The target is the FAD assembly factor SdhE from Suttonella.

Target sequence: MNPRLKWLCRRGMKELDLLMESYLQQDYPQASKARQVAFEKLLGYQDPLILDLLFGRERDADAEVQALIDILHDYQVAKAGE

Starting antibody Fv, with each chain numbered sequentially: VH: QVQLVQSGAEVKKPGSSVKVSCKASGGSLSSHRISWVRQAPGQGLEWMGWIFAALGRTNYAQKFQGRVIITADESSNTAYMELNSLKSEDTAVYYCAKLKLKLDEEGLKVVLKYLDIWGQGTMVTVSS VL: DIVLTQTPLSLPVSLGDQASISCRSSQSLLNSNGNTFLHWYLQKPGQSPKLLIYKVSDRYSGVPDRFSGSGSGTDFTLKISRVEAEDLGVYFCSQVGKKLRITFGAGTKLELK

All structures and binding outcomes here come from computed predictions of the interface, and none is measured.

Round 1 mutates heavy Leu55 to Tyr in CDR-H2, where the leucine packs against the target's Asp27 and Ile71. When the tyrosine is introduced, the modelled complex is weaker. The variant has no reliable pose, so its contacts are unknown, but the ring may be too bulky for this spot. The starting sequence remains the working design.

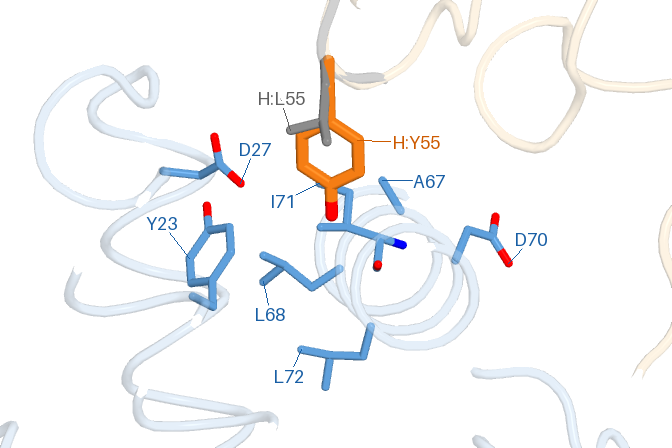
Heavy Leu55 to Tyr, overlaid on the earlier pose near target Tyr23, Asp27 and Ile71, with the old side chain gray, the new one orange and target residues blue. These views use one predicted model apiece and draw its polar contacts as dashes; some don't hold up in repeat predictions, and the text doesn't count them.

Round 2 takes the same heavy Leu55 to Ala. Placed in the working design, alanine shifts predicted binding unfavorably, and the pose is uncertain. A methyl group probably cannot cover Ile71 as leucine does. With both a larger and a smaller residue faring worse, size seems to matter, and leucine stays.

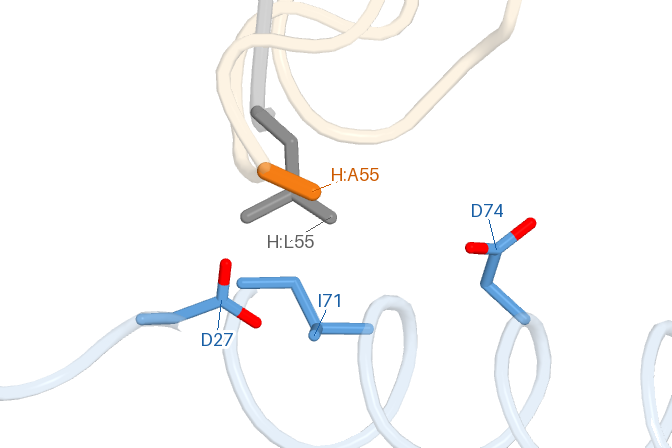
Heavy Leu55 to Ala, with target Asp27, Ile71 and Asp74.

Round 3 changes light Gly97 to Ser, at a CDR-L3 position that only grazes the target's Glu82. After this mutation, predicted affinity is about the same. The model cannot place the variant with confidence, so no contact explains the result. Glycine is kept.

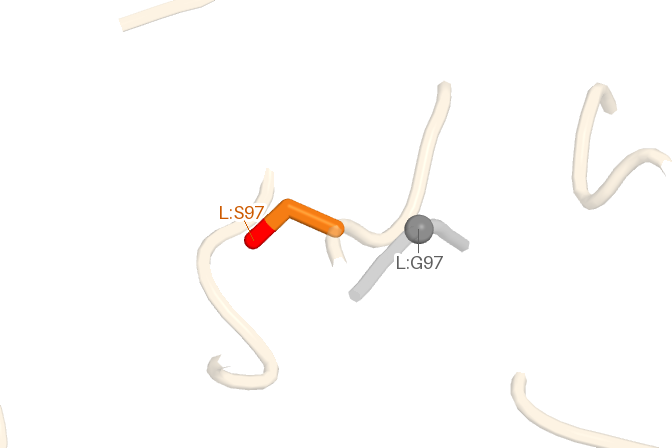
Light Gly97 to Ser, with no target residue close enough to draw.

Round 4 tries heavy Leu103 to His in CDR-H3. The leucine rests on the target's His73, Gln76 and Val77. If the mutation goes ahead, the working design is predicted to remain the better binder, so it is dropped. No dependable pose emerges, though a polar imidazole is plausibly a poorer partner for Val77 than leucine is.

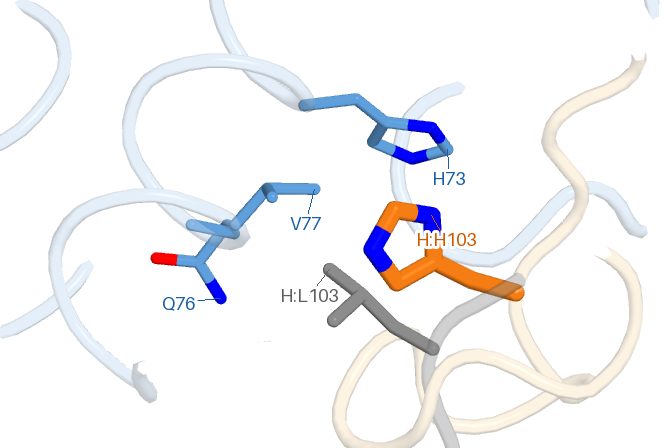
Heavy Leu103 to His, with target His73, Gln76 and Val77.

Round 5 mutates heavy Lys113 to His. This CDR-H3 lysine forms a salt bridge with Glu82, the target's last residue. Predicted affinity for the variant goes down, and its placement is unresolved. Histidine is shorter and mostly uncharged at neutral pH, so it probably cannot maintain the ion pair. Lysine stays.

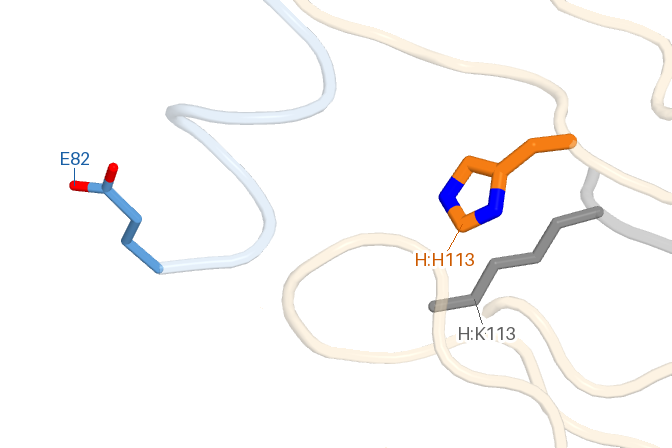
Heavy Lys113 to His, with target Glu82.

Round 6 combines heavy Leu55 to Asn with heavy Gly107 to Ser. The leucine lies against the target's Asp27 and Ile71, while the CDR-H3 glycine just brushes its Phe55 and Gln76. When both are introduced, the computed complex is weaker, with no trustworthy pose, and neither is kept. A polar amide beside Ile71 would fit the idea that heavy position 55 needs a medium-sized hydrophobic residue, but the two effects cannot be separated.

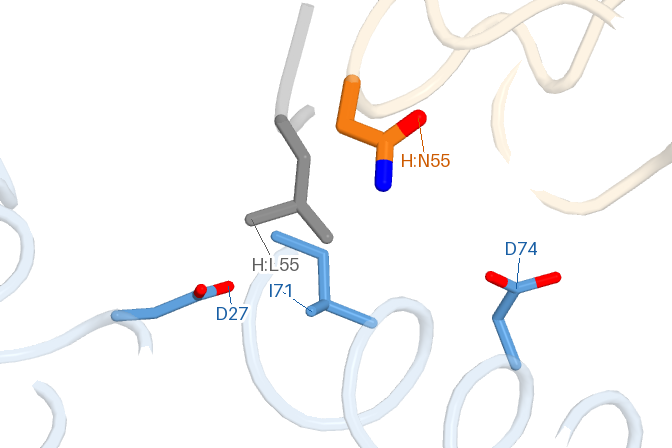
Heavy Leu55 to Asn, with target Asp27, Ile71 and Asp74.

Round 7 changes heavy Lys113, the partner of the target's Glu82, to Gln. In the working design, glutamine moves predicted binding in the unfavorable direction and is set aside. The geometry is unclear, but glutamine and histidine both lack lysine's dependable positive charge, which suggests that the charge matters in this design.

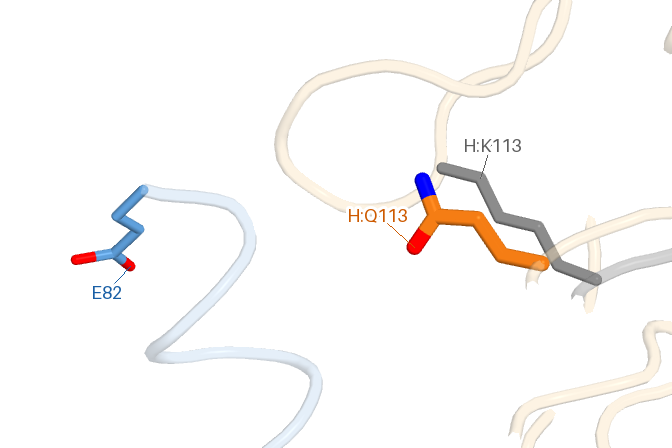
Heavy Lys113 to Gln, with target Glu82.

Round 8 tests heavy Ser31 to Tyr in CDR-H1, where the serine hydrogen-bonds to the target's Asp70. After the mutation, expected affinity is lower, and the model settles on no clear pose. Tyrosine also has a hydroxyl, but carries it much farther from the backbone, where it may overshoot Asp70. Serine is retained.

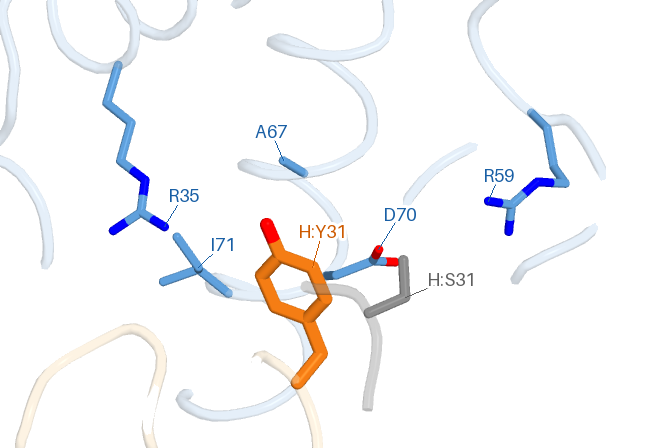
Heavy Ser31 to Tyr, with target Arg35, Asp70 and Ile71.

Round 9 mutates light Lys99 to Met. This CDR-L3 residue makes a backbone-to-backbone hydrogen bond with the target's Glu82. With methionine in place, the working design is predicted to be the stronger binder of the two, and it stands. The variant's pose is doubtful. Methionine could make the same backbone bond, so the listed partner atoms do not explain the loss, though removing a positive charge near Glu82 might.

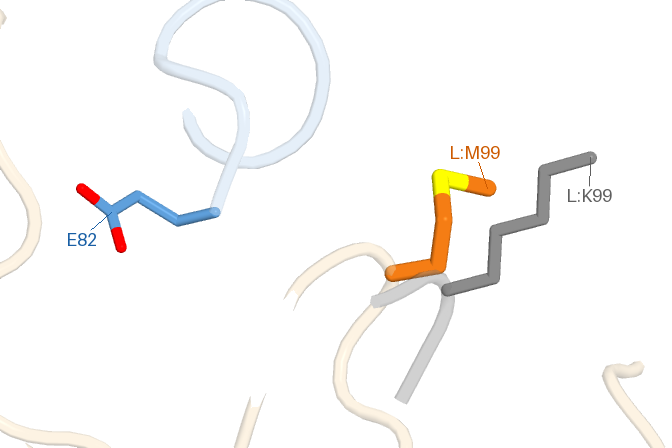
Light Lys99 to Met, with target Glu82.

Round 10 takes heavy Arg57 to Trp in CDR-H2. The arginine forms a salt bridge with the target's Asp74. Predicted affinity for this variant falls, and it cannot be positioned reliably. A bulky, neutral indole is probably a poor substitute for a flexible cation beside an aspartate. Arginine stays.

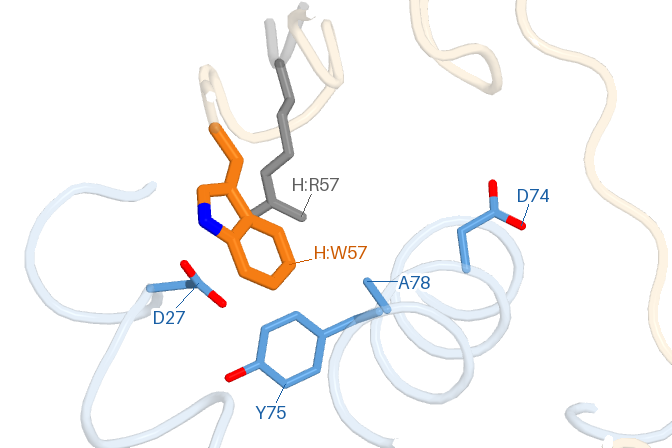
Heavy Arg57 to Trp, with target Asp27, Asp74 and Tyr75.

Round 11 pairs two CDR-H3 mutations, heavy Leu101 to Phe and heavy Glu106 to Gln. The leucine packs on the target's Val77, and the glutamate makes glancing contact with its Phe55. When the pair is introduced, the modelled complex is weaker and its arrangement uncertain. The ring may crowd Val77, or the lost charge may matter. Both are discarded without either being singled out.

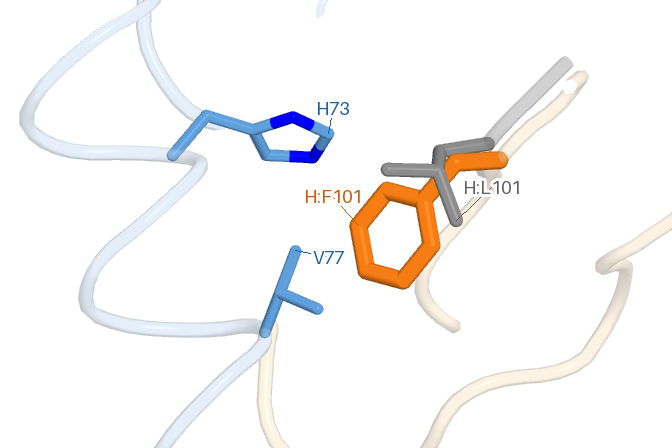
Heavy Leu101 to Phe, with target His73 and Val77.

Round 12 combines heavy Leu29 to Ile in CDR-H1 with heavy Leu108 to Trp in CDR-H3. Leu29 has no consistent contact with the target, and Leu108 only skims its Ala80. Placed in the working design, the pair produces a large favorable shift in predicted binding, and both mutations are carried forward.

Ile29 still makes no lasting contact. Trp108 packs against the target's Met13, Glu15, Leu16, Leu19, Leu51, Leu54, Phe55 and Gln76, and makes a backbone hydrogen bond with Gln76. Heavy Leu103 and Glu105 now also pack on target Phe55, and light Leu100 on target Val77, while heavy Arg57 loses its salt bridge to Asp74. The broad indole appears to fill a largely hydrophobic pocket that leucine left unused. That makes it the likelier source of the gain, although neither mutation is tested alone.

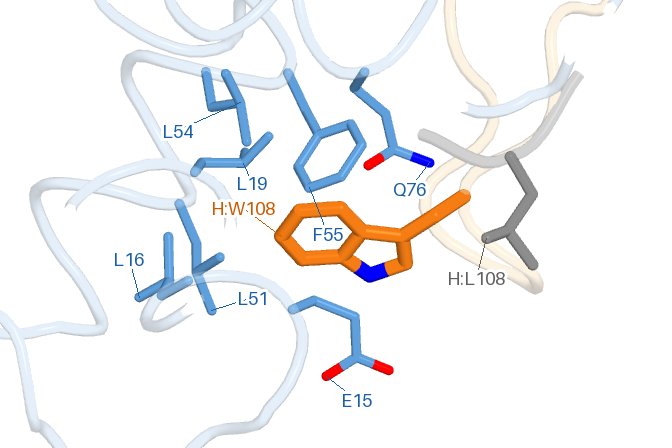
Heavy Leu108 to Trp, with target Glu15, Leu16, Leu19, Leu51, Leu54, Phe55 and Gln76.

Round 13 tries heavy Arg57 to Trp in the new working design, where the arginine pairs with the target's Asp27. After the mutation, computed affinity is much lower, and no convincing pose is found. Tryptophan has now fared worse with either aspartate as the arginine's partner, so this acidic patch seems to favor a positive charge. Arginine is kept.

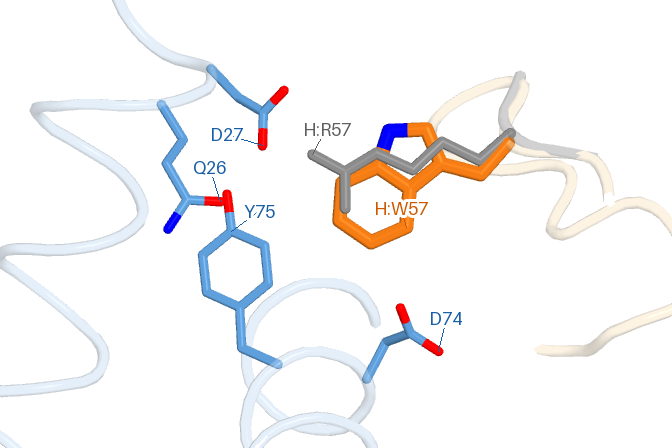
Heavy Arg57 to Trp, overlaid on the earlier pose with target Gln26, Asp27, Asp74 and Tyr75.

Round 14 mutates heavy Leu101 to Ala. By now the leucine has only a marginal contact with the target's His73. If the mutation goes ahead, the working design is predicted to be outperformed, so alanine is adopted. Ala101 packs on target Val77, while light Asn31 and Asn33 lose hydrogen bonds to Glu82. The smaller side chain may let CDR-H3 settle against the helix bearing Val77. That reading agrees with the phenylalanine variant, though it carried a second mutation.

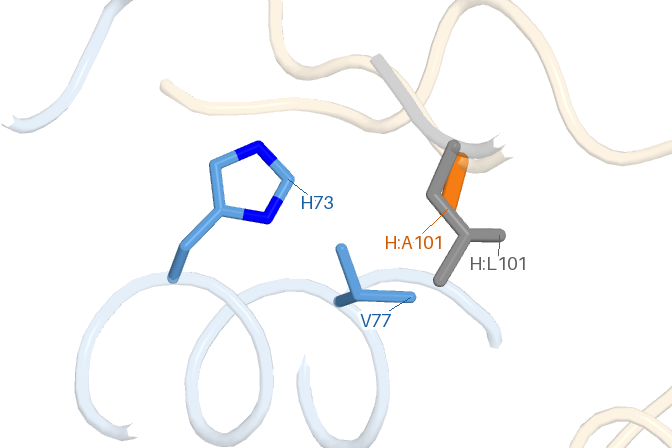
Heavy Leu101 to Ala, with target His73 and Val77.

Round 15 changes light Phe37 to Leu, at a CDR-L1 position with no persistent target contact. Predicted affinity for the variant drops, and phenylalanine stays. Leu37 makes no steady contact either, but the interface shifts elsewhere. Heavy Lys113 gains a hydrogen bond to the backbone of target Val77, while heavy Glu74, a framework residue, loses its salt bridge with target Arg35. Heavy Leu103 stops packing on Val77, and heavy Trp108 on Gln76. The phenylalanine may act indirectly, by supporting CDR-H3.

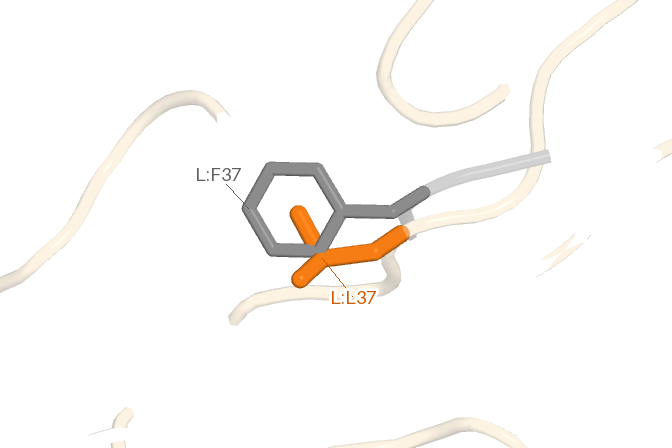
Light Phe37 to Leu, with no target residue within drawing range.

Round 16 combines heavy Arg33 to Gly in CDR-H1 with heavy Phe52 to Ile in CDR-H2. The arginine forms a salt bridge with the target's Asp74, and the phenylalanine lies on its Ile71 and Asp74. When both are introduced, the predicted complex is far weaker and lacks a well-defined pose. Removing a charge and an aromatic face from the same patch probably costs both attraction and packing, in unknown shares. Neither mutation is kept.

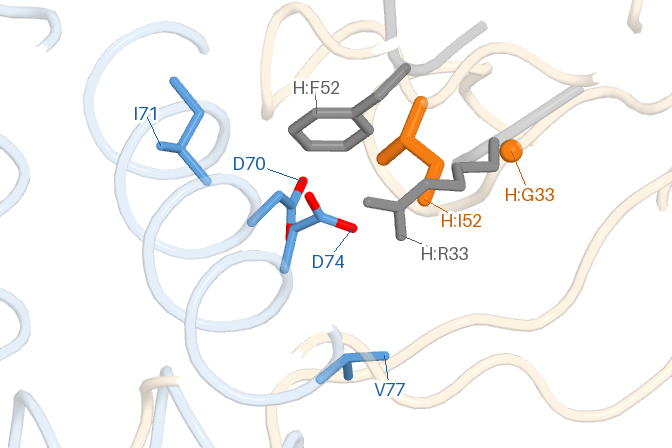
Heavy Arg33 to Gly and Phe52 to Ile, overlaid on the earlier pose with target Asp70, Ile71, Asp74 and Val77.

Round 17 takes heavy Asp104 to Ser in CDR-H3, where the aspartate lightly touches the target's Phe55. Placed in the working design, serine shifts predicted binding favorably and is carried forward. Its contact with Phe55 is just as faint, so the contacts do not explain the gain. A small neutral residue may simply be easier to accommodate near a hydrophobic surface.

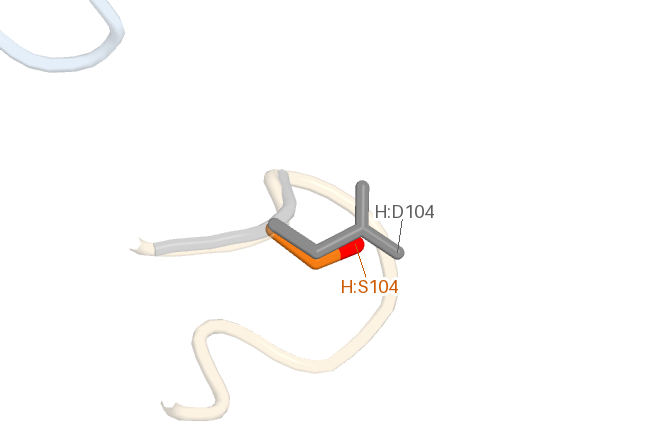
Heavy Asp104 to Ser, with no target residue near enough to show.

The best design overall carries heavy Ile29, Ala101, Ser104 and Trp108, with the light chain unchanged. It is predicted to bind far better than the starting design, and its modelled interface is confident.

Final sequence: VH: QVQLVQSGAEVKKPGSSVKVSCKASGGSISSHRISWVRQAPGQGLEWMGWIFAALGRTNYAQKFQGRVIITADESSNTAYMELNSLKSEDTAVYYCAKLKAKLSEEGWKVVLKYLDIWGQGTMVTVSS VL: DIVLTQTPLSLPVSLGDQASISCRSSQSLLNSNGNTFLHWYLQKPGQSPKLLIYKVSDRYSGVPDRFSGSGSGTDFTLKISRVEAEDLGVYFCSQVGKKLRITFGAGTKLELK

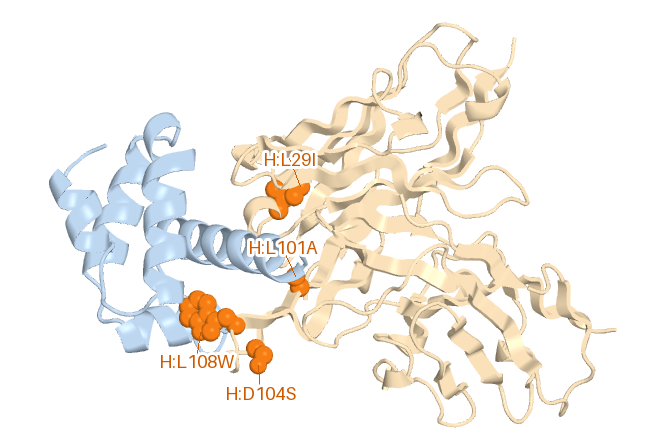
The final complex, with the target pale blue, the binder pale orange and the side chains that differ from the start as orange spheres.

The predictions favor a large aromatic residue at heavy position 108, set among the target's Met13, Leu16, Leu19, Leu51, Leu54 and Phe55. Around it, they favor nonpolar packing on target Val77 from heavy Leu103, heavy Val110, light Leu100 and a small residue at heavy 101. A small neutral residue suits heavy 104, while heavy Glu105 packs on target Phe55 and pairs with target Arg57.

The other main patch centers on the target's Ile71, covered by heavy Phe52, Ala54 and Leu55. The polar partners around it are heavy Ser31 for target Asp70, heavy Arg33 for target Asp74, heavy Arg57 for target Asp27 and heavy Glu74 for target Arg35. Heavy Lys113 and light Lys99 are preferred over their replacements in the starting design, although their bonds to Glu82 are absent from the final model.

The predictions argue against changing the size of heavy Leu55, putting histidine at heavy 103, placing bulky rings at heavy 31 or 57, and removing heavy Arg33 and Phe52 together. They also favor keeping light Phe37, which seems to support the interface without steadily touching the target.